# An antibody Fv against the sheet face of 5-hydroxyisourate hydrolase

This site on bacterial 5-hydroxyisourate hydrolase mixes hydrophobic side chains on β-strands with histidines, threonines and charged residues. A binder has to cover the nonpolar surface while giving nearby polar groups partners to replace the water they lose.

Target sequence: MISTHILDTTKGVAAKGVAVTLEKQEGASWTKIGSDKTNADGRIVFDCPKVAGVYRLTFMVEDYFKGEEHFFMNTPIIFNIKNTERKYHVPMLLNPYGYSTYRGT

Starting Fv: VH: EVQLVQSGAEVKKPGASVKVSCKASGYTSGAYVFHWVRQAPGQGLEWIGGILPVNGQAKYRRKFQGRVTMTADTSTSTVYMELSSLRSEDTAVYYCTRTPVFPDDGYDEYWGQGTLVTVSS VL: DVQVTQSPSSLSASVGDRVTITCRSSQSIPPSDGYNTLSWYLHKPGKAPQLLIYGISNRASGVPDRFSGSGSGTDFTLTISSLQPEDFATYYCLQNSLWSWTFGQGTKVEIK

This is the structural model for those sequences.
Amino acid sequence: MISTHILDTTKGVAAKGVAVTLEKQEGASWTKIGSDKTNADGRIVFDCPKVAGVYRLTFMVEDYFKGEEHFFMNTPIIFNIKNTERKYHVPMLLNPYGYSTYRGT
Amino acid sequence: EVQLVQSGAEVKKPGASVKVSCKASGYTSGAYVFHWVRQAPGQGLEWIGGILPVNGQAKYRRKFQGRVTMTADTSTSTVYMELSSLRSEDTAVYYCTRTPVFPDDGYDEYWGQGTLVTVSS
Amino acid sequence: DVQVTQSPSSLSASVGDRVTITCRSSQSIPPSDGYNTLSWYLHKPGKAPQLLIYGISNRASGVPDRFSGSGSGTDFTLTISSLQPEDFATYYCLQNSLWSWTFGQGTKVEIK
């Protein structure tokens, strides 16, 4: 299980409606596992197989900031899952000119 | 266990500035906001502002805008609050507290021991 | 700005009494936000404030089950089901979001 949680740190609110795509690396290419938009709490939970490997979350931040001054278009975050017996939470702190992400608990 | 250790008591004259430090011991992953709260003698708790060290963003209560600056040194796990143009009504115990940005990381909240700042002429 | 009003400002009670403190917010607090919430604190002179309740109704770690929080919308309640000697303190509600904290004015609970 892979999840994310997006906070707009300028406004201090959940970043609702951000499109996020989850993919798994298969050889030289990426296979789409799921796509969703953050809910009112800024959250998505992806139902994904318990398979070790390299995954990519792509945050479609451009559309979230559409009509506002901003710097980033879409931000891919690539990470490796070795232990399939735990859940993984990859939150994002987002402002128009920066972002931070980390592995949550 | 995380502990927040604040700098020692300060005595200041009106018009001076004070800078209080808050050092977090212990490593934790995740993003946290450090908030500063004060209590003047005979008064309730009053929020001053907060800082998000991961990106350096800080926001202040409107009452303190222009007089307060919060900074973070992530290399030493220390945050600072500087209050300028001190008045006698700024005499208070100043607390730092650390709260998680995301409740998903567990809801662990820690408080410093408090720092007495006395402003007297 | 959010305004937060506690009631009563003080009360006298005996050990074993049921105590109820109310908190009213000028803005509605949505139950699903996670970022905009209401918390309760205990504060004794010379000590840092102690979190009792977060997210309206969740007890913080180590807080006895005689403490409970409830409410919705703009009206919230802290209940102490059976007051103990260590519970004589000042209690604060806090309406909080990432960048805005508003404390109530406090409720002093004194021994009768």

All structures and outcomes here come from computation, with nothing measured experimentally. Each design makes one substitution in the best design so far, called the incumbent. Numbering is sequential along each chain. Binder residues are labelled heavy-chain or light-chain, and unlabelled residues belong to the target.

## CDR-L3, CDR-H1 and CDR-L2

The binder bearing light-chain W99P is predicted to hold the target less well than the incumbent, which is the starting Fv. In CDR-L3, light-chain Trp99 hydrogen-bonds to the backbone of Thr9. Proline has no donor and restricts the loop, either of which could matter, but the design yields no reliable pose to check.

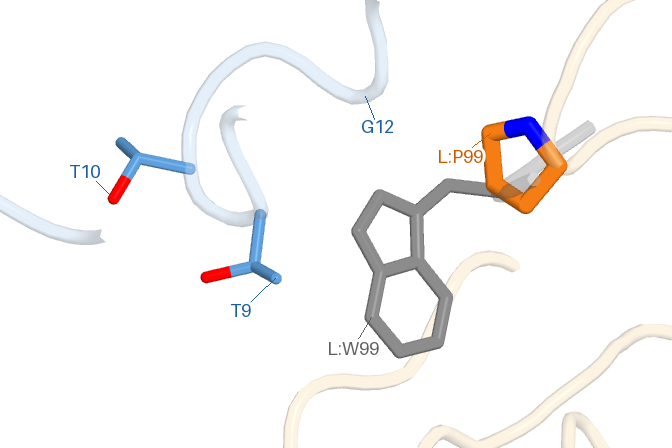
Light-chain W99P beside Thr9, Thr10 and Gly12, with the old side chain gray, the new one orange and target residues blue. Each close-up shows one of several predicted models, with close polar atoms joined by dashes; a bond that most other predictions lack is treated as absent in the text.

Heavy-chain S29G is computed to be binding-neutral. This CDR-H1 serine only grazes Arg103 and Thr105, and glycine makes no lasting contact, so there seems to be little to lose.

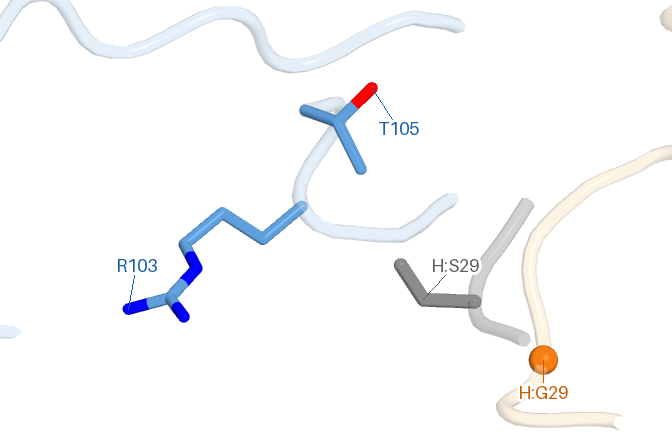
Heavy-chain S29G near Arg103 and Thr105.

Relative to the incumbent, heavy-chain A31P is expected to bind about the same. Both residues rest against Leu93 and Tyr102 from CDR-H1, but proline gives up a backbone hydrogen bond to Tyr102. A new contact between light-chain Leu98 and Thr9 may offset that.

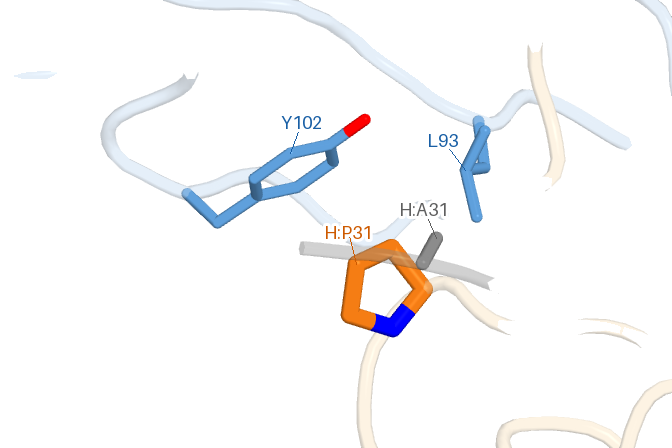
Heavy-chain A31P with Leu93 and Tyr102.

The binding prediction for light-chain L98W is a loss. The CDR-L3 leucine fits against Leu7 and Gly12, while the tryptophan design cannot be placed with confidence. An indole may simply be too large so close to the target's backbone.

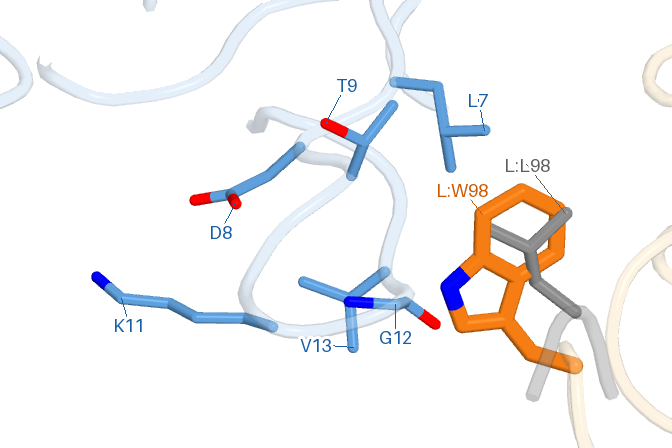
Light-chain L98W beside the target stretch from Leu7 to Val13.

With heavy-chain S29Y, modelled binding comes out about equal to the incumbent's. Tyrosine hydrogen-bonds to Arg103, which serine only brushes. At the edge of an interface, such a bond may be worth little more than the bonds to water it replaces.

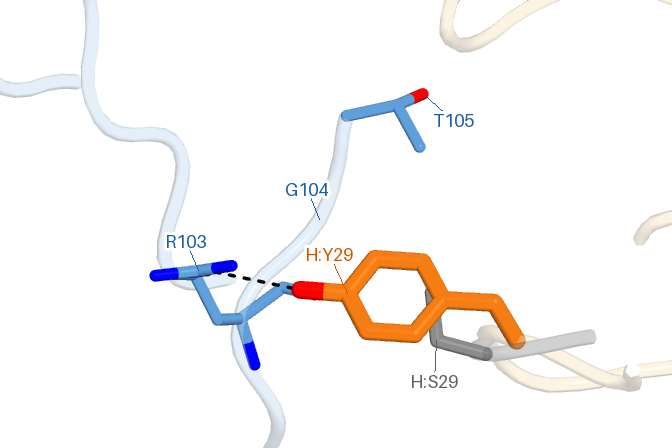
Heavy-chain S29Y near Arg103, Gly104 and Thr105.

The design carrying light-chain I56T is predicted to bind as well as the incumbent. Neither residue at this CDR-L2 position keeps contact with the target, which likely explains why the added polarity makes no difference. The starting Fv remains the incumbent.

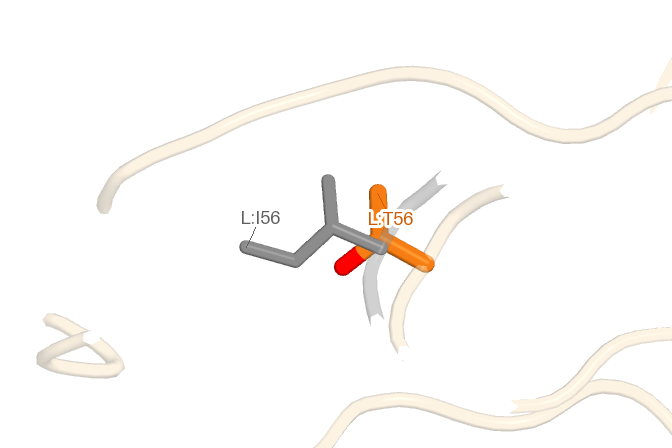
Light-chain I56T, with no target residue close enough to draw.

## The heavy-chain loops over the sheet

Heavy-chain N55F is a large predicted gain for binding. The CDR-H2 asparagine hardly reaches Thr9 and Asn95, whereas phenylalanine lies across Thr9, Leu93, Asn95, Gly98, Tyr99 and Ser100. Several of these are polar, but their carbon atoms and peptide planes can support a flat ring, and Gly98 has no side chain to obstruct it. Burying this patch probably supplies the gain, and the design becomes the incumbent.

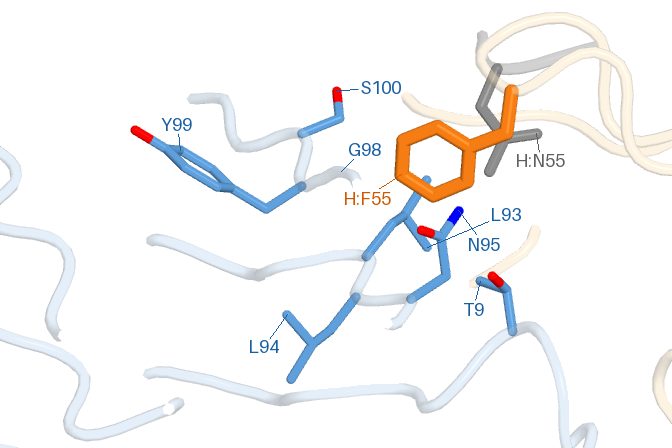
Heavy-chain N55F with Thr9, Leu93, Asn95, Gly98, Tyr99 and Ser100.

Relative to that incumbent, heavy-chain D104E is expected to bind better. The CDR-H3 aspartate already hydrogen-bonds to His5 and His89 and forms a salt bridge with Arg43. Glutamate keeps these, adding packing against His5 and a bond from its own backbone to Thr105. Elsewhere, heavy-chain Lys59 gains a bond to the Thr10 backbone, heavy-chain Asp105 loses its bond to the Thr105 backbone, and light-chain Leu98 leaves Leu7. The extra methylene plausibly lets the acid meet its partners more comfortably. This substitution is carried forward too.

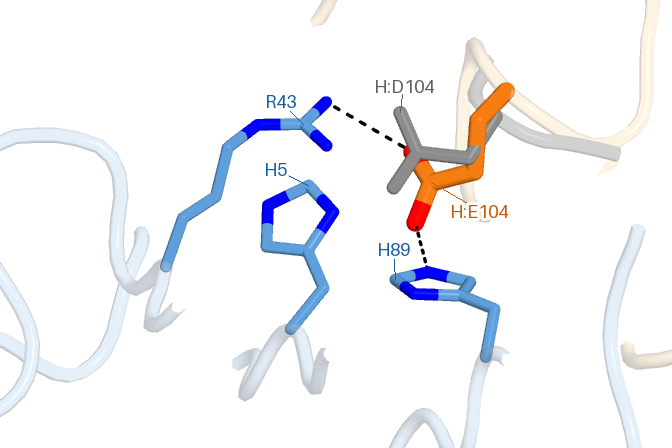
Heavy-chain D104E among His5, Arg43 and His89.

The computed result for heavy-chain V33L is no change in binding. Neither side chain at this CDR-H1 position engages the target steadily. Light-chain Leu98 regains Leu7 while light-chain Tyr35 loses Ala14, shifts that may cancel.

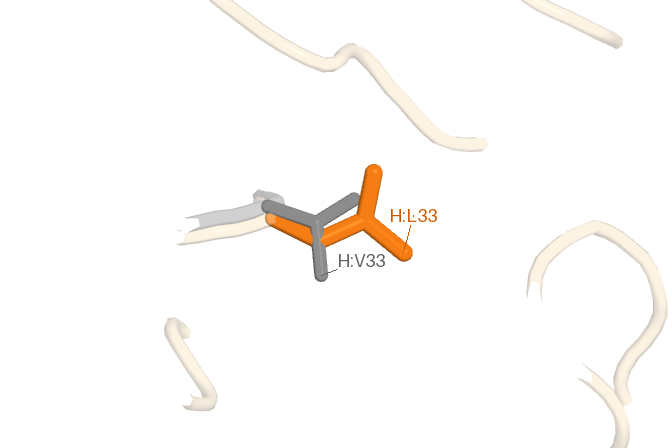
Heavy-chain V33L, with no target residue near enough to show.

With heavy-chain A31P, now made in the updated incumbent, predicted binding again comes out about equal. Here alanine already lacks the backbone bond to Tyr102, and proline preserves the packing against Leu93 and Tyr102. Either compact side chain appears sufficient.

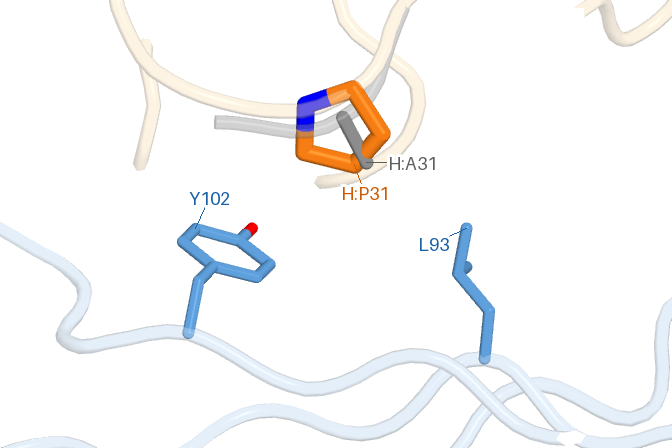
Heavy-chain A31P next to Leu93 and Tyr102.

## CDR-H2 and CDR-H1, from Thr9 to Tyr102

The binder bearing heavy-chain Q57E holds the target as well as the incumbent in the model. Glutamine bonds to both the side chain and backbone of Thr9. Glutamate keeps the side-chain bond and packing there, and bonds to the side chain and backbone of Thr10. These threonines appear to accept either group, with the cost of desolvating a charge perhaps offsetting the new bonds.

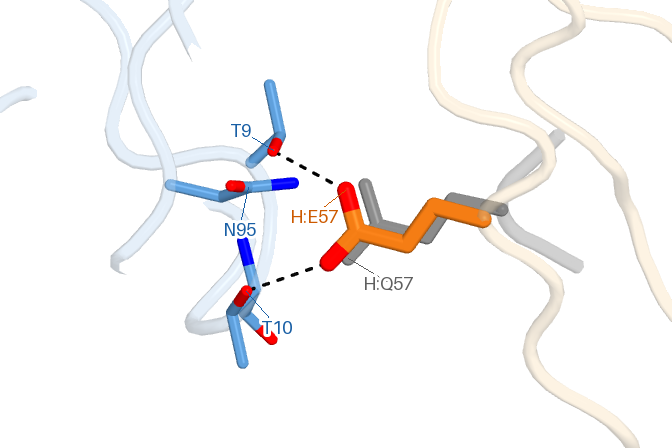
Heavy-chain Q57E with Thr9, Thr10 and Asn95.

Heavy-chain F55Q is a predicted loss for binding. Glutamine still touches Thr9 and Leu93, and hydrogen-bonds to Thr9 and the Leu93 backbone, but it uncovers Asn95, Gly98, Tyr99 and Ser100. Heavy-chain Gln57 also loses its bond to the Thr9 backbone, although light-chain Leu98 recovers Leu7. The new polar contacts apparently cannot repay the ring's coverage.

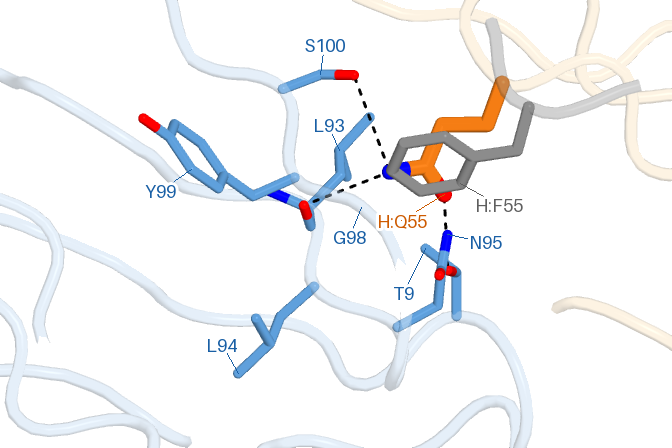
Heavy-chain F55Q beside Thr9, Leu93, Asn95 and Gly98 to Ser100.

Relative to the incumbent, heavy-chain F55V is expected to bind far worse. Of the patch under the ring, valine reaches only Leu93. Heavy-chain Gln57 loses its bond to the Thr9 backbone and heavy-chain Val101 leaves Leu93, while heavy-chain Asp105 gains a bond to Thr105. Hydrophobicity alone seems insufficient: short, branched valine offers neither phenylalanine's reach nor glutamine's hydrogen bonds.

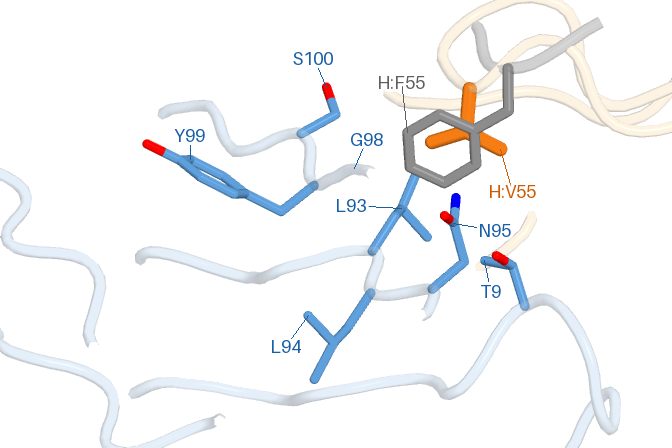
Heavy-chain F55V with Thr9, Leu93, Asn95 and Gly98 to Ser100.

The binding prediction for heavy-chain L52F is a loss. Leucine and phenylalanine both contact Thr9 and Leu93, so their own partners do not explain the difference. Heavy-chain Val101 shifts from Leu93 to Leu7, which suggests that the larger ring may disturb neighbouring packing.

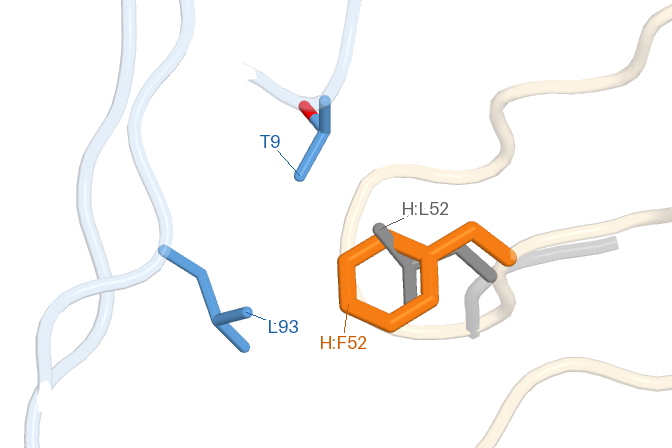
Heavy-chain L52F beside Thr9 and Leu93.

With heavy-chain G30A, computed binding comes out level with the incumbent's. Glycine and alanine both just skim Tyr102, so the added methyl in CDR-H1 seems neither to fill useful space nor to clash.

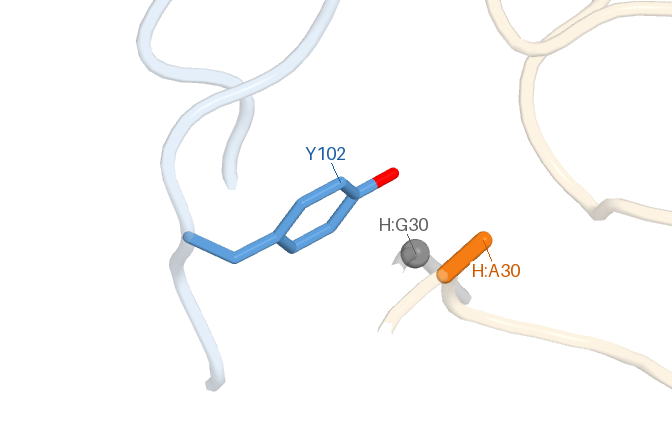
Heavy-chain G30A near Tyr102.

## CDR-L1

The design bearing light-chain Y35Q is predicted to bind as well as the incumbent. Tyrosine hydrogen-bonds to His5 and lies against His5, Leu7 and Ala14, while glutamine contacts only Val13. The contacts do not explain why giving up so much is tolerated.

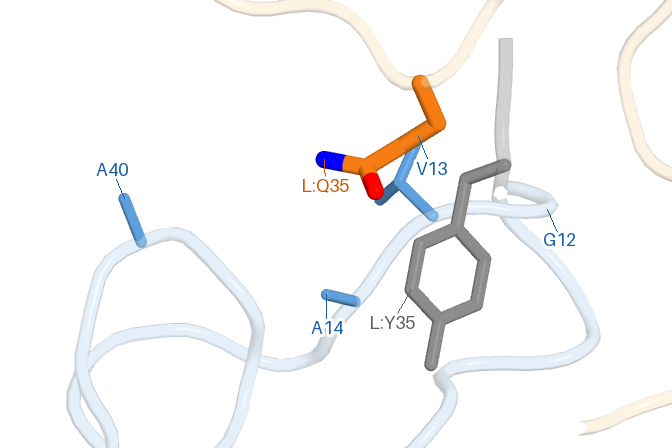
Light-chain Y35Q near Gly12, Val13, Ala14 and Ala40, with the old binder laid onto the new pose.

Light-chain G34E is a modelled gain for binding. Glycine has no persistent target contact, whereas glutamate forms a salt bridge with Arg43, which also pairs with heavy-chain Glu104. A guanidinium group can engage more than one carboxylate, so better charge complementarity is a plausible cause. Heavy-chain Val101 and light-chain Leu98 also pick up Leu7, while light-chain Tyr35 loses its bond to His5. This design becomes the incumbent.

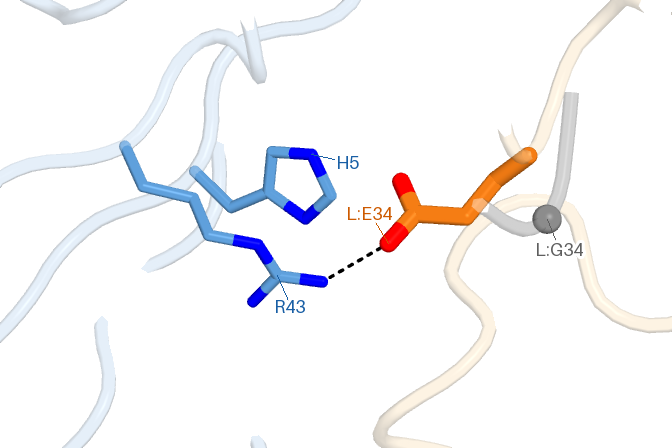
Light-chain G34E with His5 and Arg43.

Relative to this incumbent, light-chain S32N is expected to bind about the same. Serine and asparagine both make only glancing contact with Asp41, and the longer amide appears to find no firm partner.

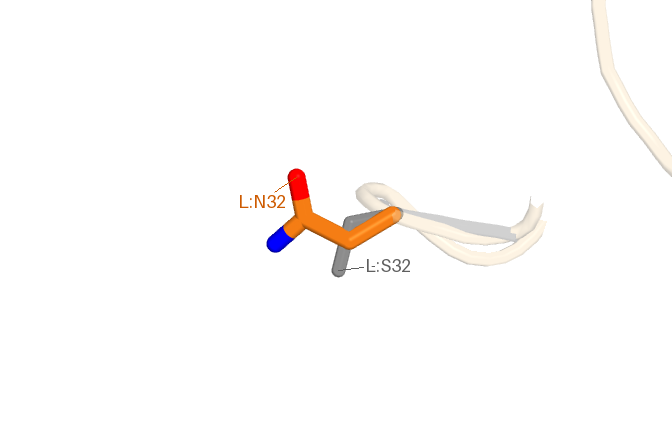
Light-chain S32N, with no target residue close enough to draw.

## The whole interface

The best design combines heavy-chain N55F, heavy-chain D104E and light-chain G34E. It is predicted to bind far better than the starting Fv, and its interface is modelled with confidence.

Final Fv: VH: EVQLVQSGAEVKKPGASVKVSCKASGYTSGAYVFHWVRQAPGQGLEWIGGILPVFGQAKYRRKFQGRVTMTADTSTSTVYMELSSLRSEDTAVYYCTRTPVFPEDGYDEYWGQGTLVTVSS VL: DVQVTQSPSSLSASVGDRVTITCRSSQSIPPSDEYNTLSWYLHKPGKAPQLLIYGISNRASGVPDRFSGSGSGTDFTLTISSLQPEDFATYYCLQNSLWSWTFGQGTKVEIK

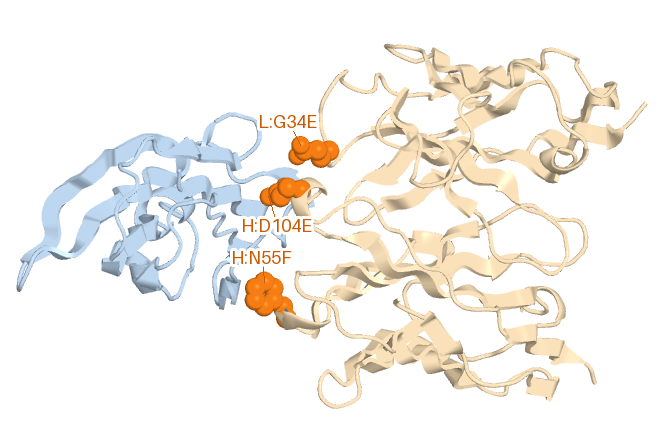
The final complex, with the target pale blue, the binder pale orange and side chains that differ from the start as orange spheres.

The predictions favor a hydrophobic centre with side chains sized to their places. Heavy-chain position 55 shows the strongest preference: a phenylalanine spanning Thr9, Leu93 and the strand around Gly98 outranks asparagine, glutamine and valine. Heavy-chain Val101 and heavy-chain Phe102 cover Leu7 and Leu93, with the latter also reaching His5, Pro91, Met92 and Tyr102, though neither position is varied here. Leucine is preferred to the aromatics tried at heavy-chain position 52 and light-chain position 98.

Around that centre, the predictions favor acids that reach Arg43: glutamate at light-chain position 34, and glutamate at heavy-chain position 104, where it also bonds to His5 and His89. The Thr9 and Thr10 loop takes hydrogen bonds from heavy-chain Gln57, heavy-chain Lys59 and light-chain Trp99.

The substitutions tried in CDR-H1 and CDR-L2, at heavy-chain position 57 and at light-chain positions 32 and 35 leave predicted binding about the same, even when they add a hydrogen bond. The predictions argue against removing the ring at heavy-chain position 55, putting bulky aromatics in place of the two interface leucines, and introducing proline at light-chain position 99.